Interviewer: The target is an anti-sigma F factor antagonist from unclassified Eubacteriales: MKLVYKCIGKNMVVKFIGEIDHHQSKTVREEIDSVIYNDNIKNIIFDFSNVDFMDSSGIGMILGRYKKVEDKDGKIFLVNVRGNLDDIFKISGLYSVAQKYNTVSEALEVV

The starting binder is an antibody Fv: VH: EVQLVESGGGLVKPGGSLKLSCAASGFTFSSYEMSWVRQTPEKRLEWVAMIRYDGSRKYYPDSVKGRFTISRDNAKNTLYLQMSSLRSEDTAMYYCARIAAGGGFDYWGQGTLVTVSA VL: DIQMTQSPASQSASLGESVTITCLASQTVDIEVAWYQQKPGKSPQLLIYAEDILKDGVPSRFSGSGSGTKFSFKISSLQAEDFVSYYCQQYSDIPWTFGGGTKLEIK

Computed backbone of the complex, before any changes:
């Protein structure tokens, strides 16, 4: 698994190459949190274009990031969510705290 | 109604083997991560194993790695724990548990007792 | 590995009082902390996950708080059925680990 990101102002666009599992979730959290702090990130856009599944550690990682940005009125955006991943996000209740959009460009237009 | 029913516990000698089963019902079993959690006679809770919804990834603490194997049969809605090289410290109530998508063990079976004694 | 140090090991209280149970993690645990209730002779039951989110159907007198390494579980207005055992758990890092438990006894 590889994490690729880009900062656009106070927005961090995060893309995953491969799946987050229970062994890798700590490293992913630490990398994202470092960027949030160092670049004063307000909003995070998670791009799932290369992701078909996510376990509870990935869901927890997203929820934890929501709580970190919520304190400064930041938002979490979930883009390119398809197939089984959409069902997982519904069951987990993730859409109650994060906003779903089709593309990164669409999410960036509302930030 | 979500139900998890464990079976296969019993008395076994050190070095022996035992296979536990957990019959699942009341939910789409193949959509959930599943786990085994044990409770020792001293009432300590210990995570033992977990398995991805499709069986493709399995996770263990060092205390059981190499001795225990978690598996699942999604066609039969059944979770398994194959235990080998059993030790006295493996004596515990073994629970089958469902992992919620948001985390935590949201449903537990009633447990099956494993006693490892010479 | 992350150790969860739960305190107190036992606590006495009266009906209608409030109690707080604490778990200290040996390393930073994001928000992946759960709290369980266990009645005698029964399996544990999830009360709280993701640090402060109540599982559906859990009474509002139960609450969670904390972050980083210190997590608290509070029961307000104790009821007779609340005098049982409670456990915290981190599910941030493999291996997942539990606190040692707290037995709550009626005074």
């Amino acid at each position: 698994m590889k994490l690729v990101y880009k900062c656009i102002g106070k927005n961090m666009v995060v893309k995953f190459i491969g799946e987050i599992d229970h062994h890798q979730s700590k490293t992913v959290r630490e990398e994202i949190d470092s960027v949030i702090y160092n670049d004063n990130i307000k909003n995070i856009i998670f791009d799932f274009s290369n992701v078909d599944f996510m376990d509870s550690s990935g869901i927890g990682m997203i929820l934890g990031r929501y709580k970190k940005v919520e304190d400064k009125d930041g938002k979490i955006f979930l883009v390119n969510v398809r197939g089984n991943l959409d069902d997982i996000f519904k069951i987990s209740g993730l859409y109650s705290v994060a906003q779903k959009y089709n593309t990164v460009s669409e999410a960036l237009e509302v930030v | 109604e979500v139900q998890l029913v464990e079976s296969g516990g019993g008395l076994v000698k050190p070095g022996g083997s035992l296979k536990l089963s957990c019959a699942a019902s009341g939910f789409t079993f193949s959509s959930y991560e599943m786990s085994w959690v044990r409770q020792t006679p001293e009432k300590r809770l210990e995570w033992v194993a977990m398995i991805r919804y499709d069986g493709s990834r399995k996770y263990y603490p060092d205390s059981v790695k190499g001795r225990f194997t978690i598996s699942r049969d999604n066609a039969k809605n059944t979770l398994y724990l194959q235990m080998s090289s059993l030790r006295s410290e493996d004596t515990a109530m073994y629970y089958c548990a469902r992992i919620a998508a948001g985390g935590g063990f949201d449903y537990w079976g009633q447990g099956t007792l494993v006693t490892v004694s010479a | 590995d992350i150790q969860m140090t739960q305190s107190p090991a036992s606590q006495s209280a009266s009906l209608g009082e409030s109690v707080t149970i604490t778990c200290l993690a040996s390393q930073t645990v994001d928000i992946e902390v759960a709290w369980y209730q266990q009645k005698p002779g029964k399996s544990p039951q999830l009360l709280i996950y993701a640090e402060d989110i109540l599982k559906d159907g859990v009474p509002s007198r139960f609450s969670g708080s904390g972050s980083g390494t210190k997590f608290s579980f509070k029961i307000s207005s104790l009821q007779a059925e609340d005098f049982v055992s409670y456990y915290c758990q981190q599910y941030s890092d493999i291996p997942w680990t539990f606190g040692g438990g707290t037995k709550l006894e009626i005074k």

Where do they meet?

Designer: The heavy chain, HC, faces target loops bearing Glu19, Asp21, His22 and Phe53. The light chain, LC, mostly faces helices bearing Lys26, Arg29, Arg65 and Lys67. Every structure and binding verdict here is predicted, not measured. Antibody residues carry HC or LC and are numbered sequentially along each chain; unprefixed residues are the target's.

Interviewer: HC Glu33 hydrogen-bonds to His22 and Ser56 beside Asp55, while LC Asp30 touches Arg29 and pairs with Arg65. Does combining HC p.Glu33Asn with LC p.Asp30His weaken or strengthen binding?

Designer: It greatly weakens predicted binding, leaving no reliable model of the complex. Losing either acid's polar bonds could be responsible. The starting design remains the baseline.

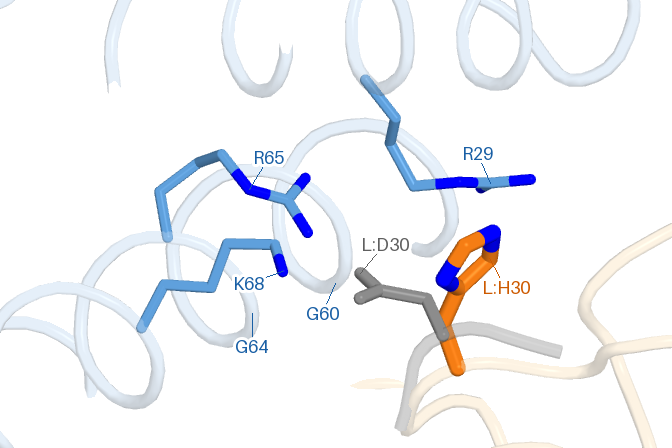
LC p.Asp30His, old side chain gray and new orange, with target residues including Arg29 and Arg65 in blue. Only one of the repeated predictions is pictured each time, with dashes for its possible hydrogen bonds; the text counts only contacts that most of the models share.

Interviewer: HC p.Glu33Lys alone replaces that CDR-H1 partner of His22 and Ser56. Is this mutant an improvement?

Designer: No, a large predicted regression, again without a trustworthy pose. Lysine might seem suited to nearby Asp55, but both mutants suggest that glutamate's reach and hydrogen-bond acceptors matter more.

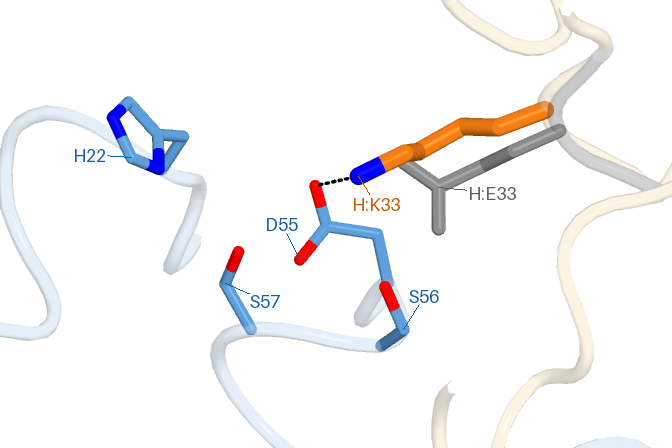
HC p.Glu33Lys with target His22, Asp55, Ser56 and Ser57.

Interviewer: In CDR-H2, HC Arg52 forms a salt bridge with Glu19 and rests against Phe53. With HC p.Arg52Asn, is binding tightened or loosened?

Designer: Seemingly neither, in the model, so the baseline stands. Asparagine makes no lasting contact, but HC Arg57 also pairs with Glu19 and may cushion the loss.

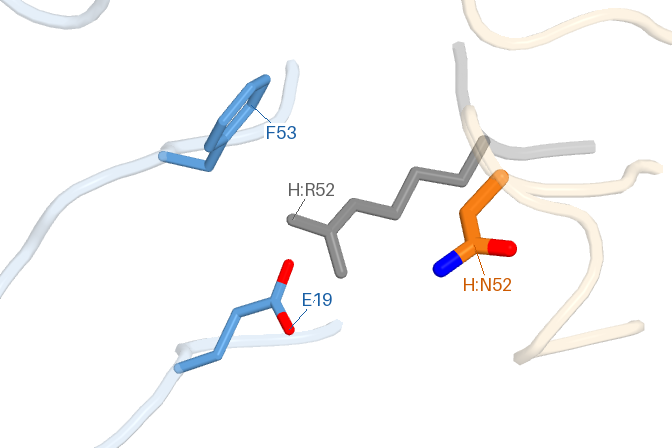
HC p.Arg52Asn with target Glu19 and Phe53.

Interviewer: HC Tyr53 lies against Phe53, and HC Gly102 in CDR-H3 grazes Ile59, Leu63 and Ser92. Do HC p.Tyr53Leu and HC p.Gly102Ser together disrupt association?

Designer: No, predicted association is promoted, and both enter the baseline. Leucine keeps the Phe53 contact, while serine brushes Ile59 and Ser92. Elsewhere, HC Tyr59 gains a hydrogen bond to Asp21, HC Ala101 reaches Ile91 and LC Ile31 reaches Leu63, though some packing against Asp21 and Asp55 goes. The interface may settle better overall, but neither swap can be credited alone.

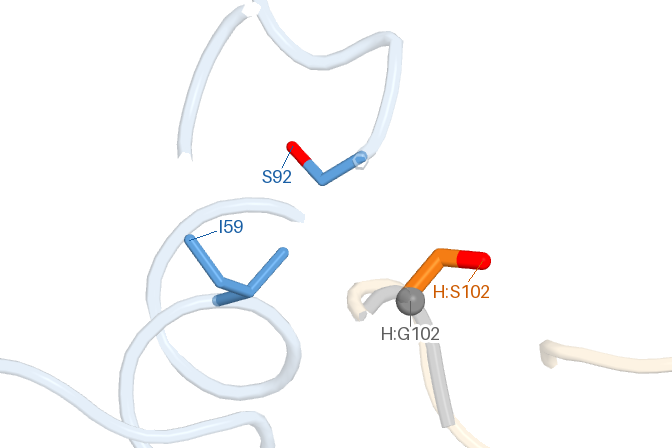
HC p.Gly102Ser with target Ile59 and Ser92.

Interviewer: LC Asp30 pairs with Arg65 but sits near the like-charged Asp33. In CDR-L2, the backbone of LC Ala50 hydrogen-bonds to Lys67. Judge LC p.Asp30Ser with LC p.Ala50Val: does binding drop?

Designer: Yes, predicted binding drops, and neither is kept. Serine hydrogen-bonds to Arg65, valine meets Leu63 without the Lys67 bond, and LC Glu32 loses a salt bridge to Arg29. Weaker charge pairing with these basic helices is a plausible cause.

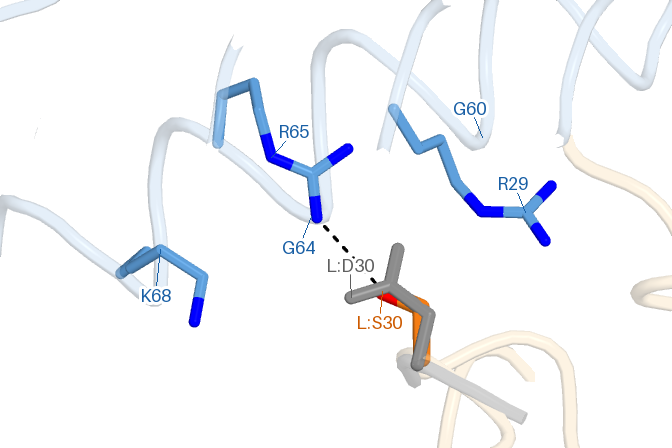
LC p.Asp30Ser with target Arg29, Arg65 and their neighbours.

Interviewer: HC Gly103 only skims Ser56. Does HC p.Gly103Gln raise, lower or preserve binding?

Designer: It lowers it, by prediction. Glutamine finds no stable partner, HC Ala101 shifts from Ile91 toward Ser56 and Ile59, and bonds to Asp21 and Arg29 disappear. CDR-H3 may need glycine's small size or flexibility here.

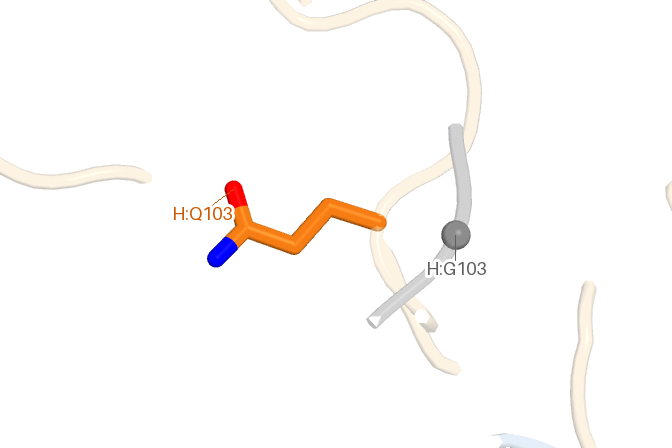
HC p.Gly103Gln, with no target residue near enough to draw.

Interviewer: HC Ile99, in the same loop, also hardly reaches Ser56. Does HC p.Ile99Ser weaken or strengthen binding?

Designer: It sharply weakens modelled binding. Serine holds no target contact, and other residues lose contacts with Asp21, Gly60 and Ile91. Isoleucine's bulk probably supports the surrounding loops, and it stays.

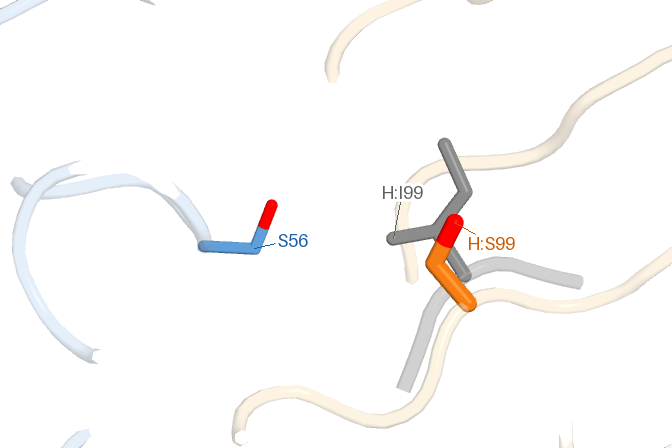
HC p.Ile99Ser with target Ser56.

Interviewer: HC Ala101 sits against Ile91 and Ser92. Is HC p.Ala101Trp an improvement?

Designer: Yes, a predicted improvement, and it joins the baseline. Tryptophan keeps both contacts and adds Met54, Asp55, Ser56 and Ile88, while HC Ser102 settles against Ser92. The broad ring seems to cover a partly hydrophobic patch that a methyl group cannot span.

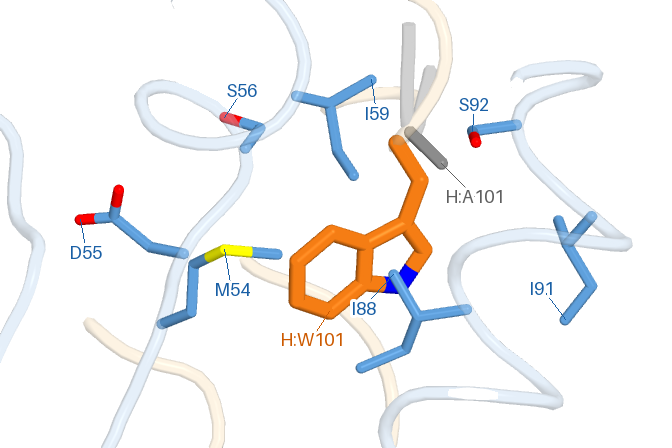
HC p.Ala101Trp with target residues including Met54, Ile88, Ile91 and Ser92.

Interviewer: HC Arg52 now pairs with both Glu19 and Asp21, still touching Phe53. With HC p.Arg52Thr, is binding tightened or loosened?

Designer: Much loosened, by the look of the prediction. Threonine retains only Phe53, HC Glu33 loses its His22 hydrogen bond, and HC Trp101 leaves Met54. Since asparagine is tolerated in the starting design, either this baseline depends more on arginine or branched threonine fits poorly.

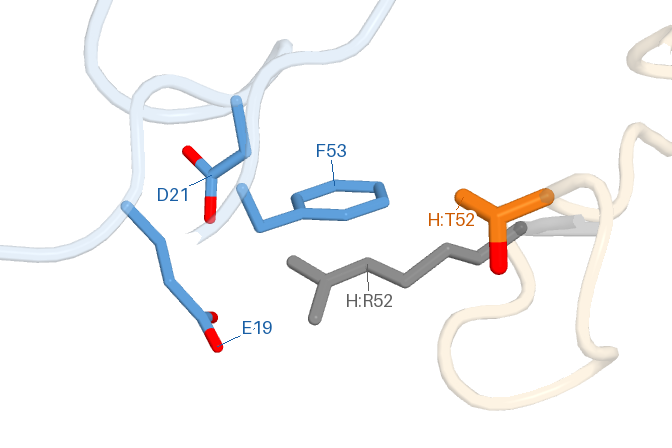
HC p.Arg52Thr with target Glu19, Asp21 and Phe53.

Interviewer: In CDR-L1, LC Glu32 pairs with Arg29 and lies over Gly60. Does LC p.Glu32Ile disrupt association?

Designer: No, computed association is essentially unaffected, and the swap is not kept. Isoleucine touches both residues, so nonpolar contact may offset the lost salt bridge.

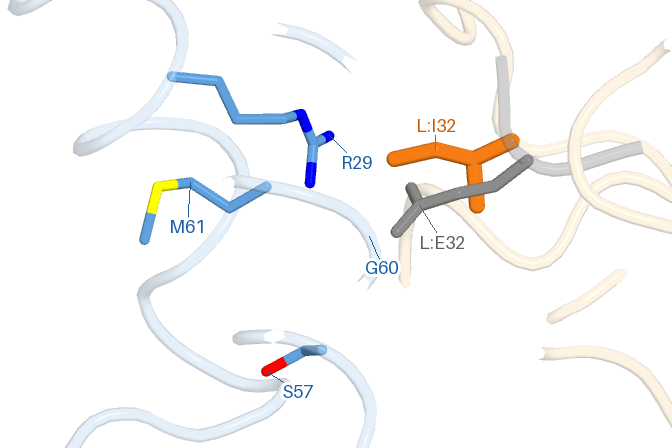
LC p.Glu32Ile with target Arg29, Ser57, Gly60 and Met61.

Interviewer: Judge LC p.Glu32Leu, replacing the same glutamate beside Arg29 and Gly60: does binding drop?

Designer: No, predicted binding climbs, making this the baseline. Leucine touches the same two residues as isoleucine, so contacts alone don't explain the difference. Branching farther from the backbone may fit better against the helix at Gly60.

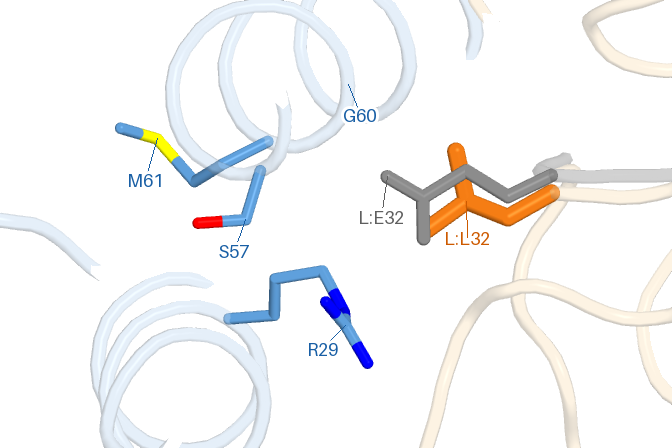
LC p.Glu32Leu with target Arg29, Ser57, Gly60 and Met61.

Interviewer: HC Tyr32 in CDR-H1 grazes Ile91, and LC Ala50 has its backbone bond to Lys67. Does HC p.Tyr32Phe plus LC p.Ala50Val raise, lower or preserve binding?

Designer: It lowers expected binding. Phenylalanine has no persistent contact, valine again trades Lys67 for Leu63, and LC Leu32 slips off Arg29. Valine features in two setbacks, which is suggestive, but it never appears alone.

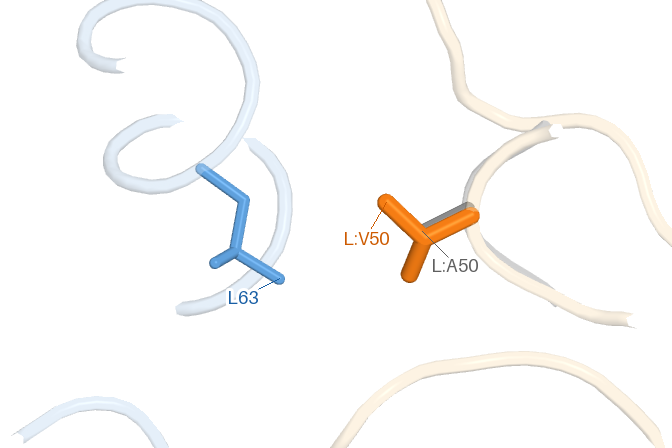
LC p.Ala50Val with target Leu63.

Interviewer: LC Ile31 nestles against Leu63, Gly64 and Lys67. Does LC p.Ile31Gln weaken or strengthen binding?

Designer: It weakens it in the prediction. Glutamine keeps only Lys67, and LC Leu32 loses Arg29. This stretch of helix apparently prefers a compact hydrophobic partner, so isoleucine stays.

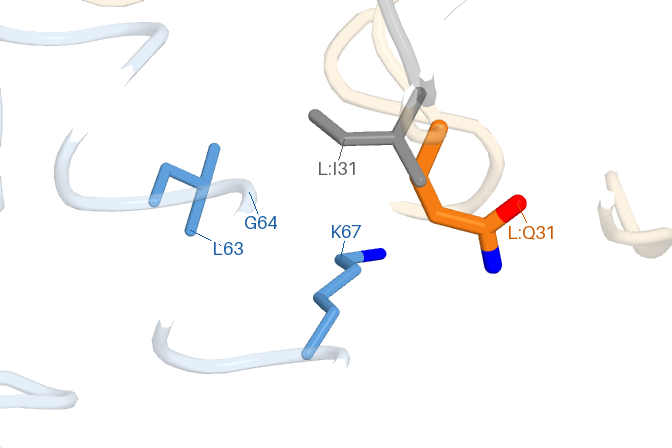
LC p.Ile31Gln with target Leu63, Gly64 and Lys67.

Interviewer: HC Arg52 engages Glu19, Asp21 and Phe53, while HC Tyr59 leans on His22 and His23. Is HC p.Arg52Leu with HC p.Tyr59Gln an improvement?

Designer: No, a large computed regression. Leucine touches Phe53 and Asp55 but cannot form salt bridges. Glutamine hydrogen-bonds to His23 but leaves His22, which also loses packing from HC Glu33 and HC Met50. Both lost charge pairing and a less enclosed His22 could contribute.

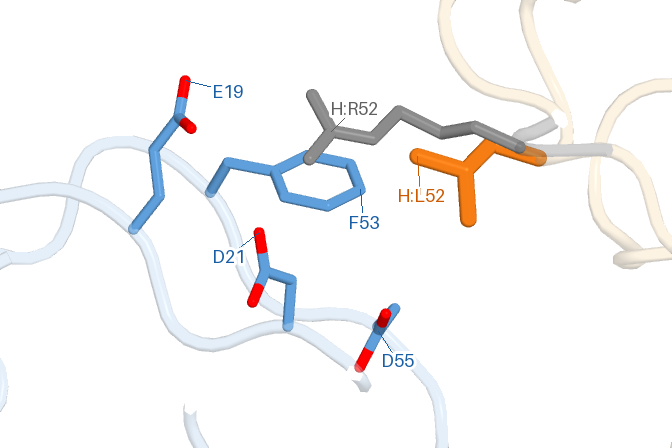
HC p.Arg52Leu with target Glu19, Asp21, Phe53 and Asp55.

Interviewer: LC Ile53 in CDR-L2 just brushes Leu63. With LC p.Ile53Val, is binding tightened or loosened?

Designer: Seemingly neither, as modelled, so the baseline holds. Valine makes no consistent contact, and the LC Ala50 bond to Lys67 disappears, suggesting that neither interaction is essential.

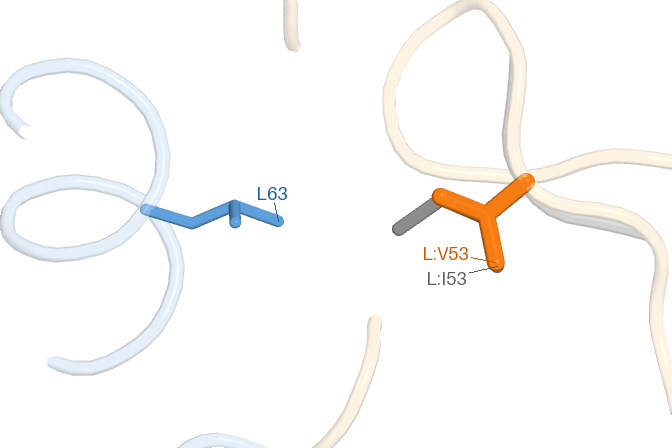
LC p.Ile53Val with target Leu63.

Interviewer: Which design comes out best?

Designer: The one carrying HC p.Tyr53Leu, HC p.Ala101Trp, HC p.Gly102Ser and LC p.Glu32Leu. Its predicted binding is far better than the starting design's, with a confidently modelled interface.

Its sequence is: VH: EVQLVESGGGLVKPGGSLKLSCAASGFTFSSYEMSWVRQTPEKRLEWVAMIRLDGSRKYYPDSVKGRFTISRDNAKNTLYLQMSSLRSEDTAMYYCARIAWSGGFDYWGQGTLVTVSA VL: DIQMTQSPASQSASLGESVTITCLASQTVDILVAWYQQKPGKSPQLLIYAEDILKDGVPSRFSGSGSGTKFSFKISSLQAEDFVSYYCQQYSDIPWTFGGGTKLEIK

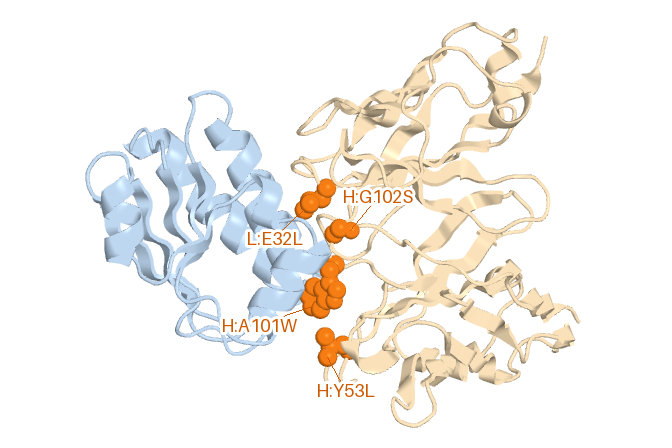
The final complex, target pale blue and binder pale orange, with changed side chains as orange spheres.

Interviewer: What does this target want from a binder?

Designer: At the target's loops, the predictions favor HC Glu33 bonding to His22 and Ser56, aromatic HC Tyr59 beside His22, and positive HC Arg52 and HC Arg57 facing Glu19 and Asp21. They favor a large ring at HC position 101, spanning Met54 to Ile88 and Ser92.

Along the helices, they favor hydrophobic LC Ile31 and LC Leu32 over Gly64 and Gly60, surrounded by acids at LC positions 30, 51, 52 and 93 that meet the lysines and arginines. Support for those acids, HC Arg57 and HC Tyr59 comes from contacts or paired swaps only.

The predictions argue against lysine at HC position 33, threonine at HC position 52, glutamine at LC position 31 and, less certainly, valine at LC position 50. They also favor leaving HC Ile99 and HC Gly103 alone, since residues that scarcely meet the target may still position those that do.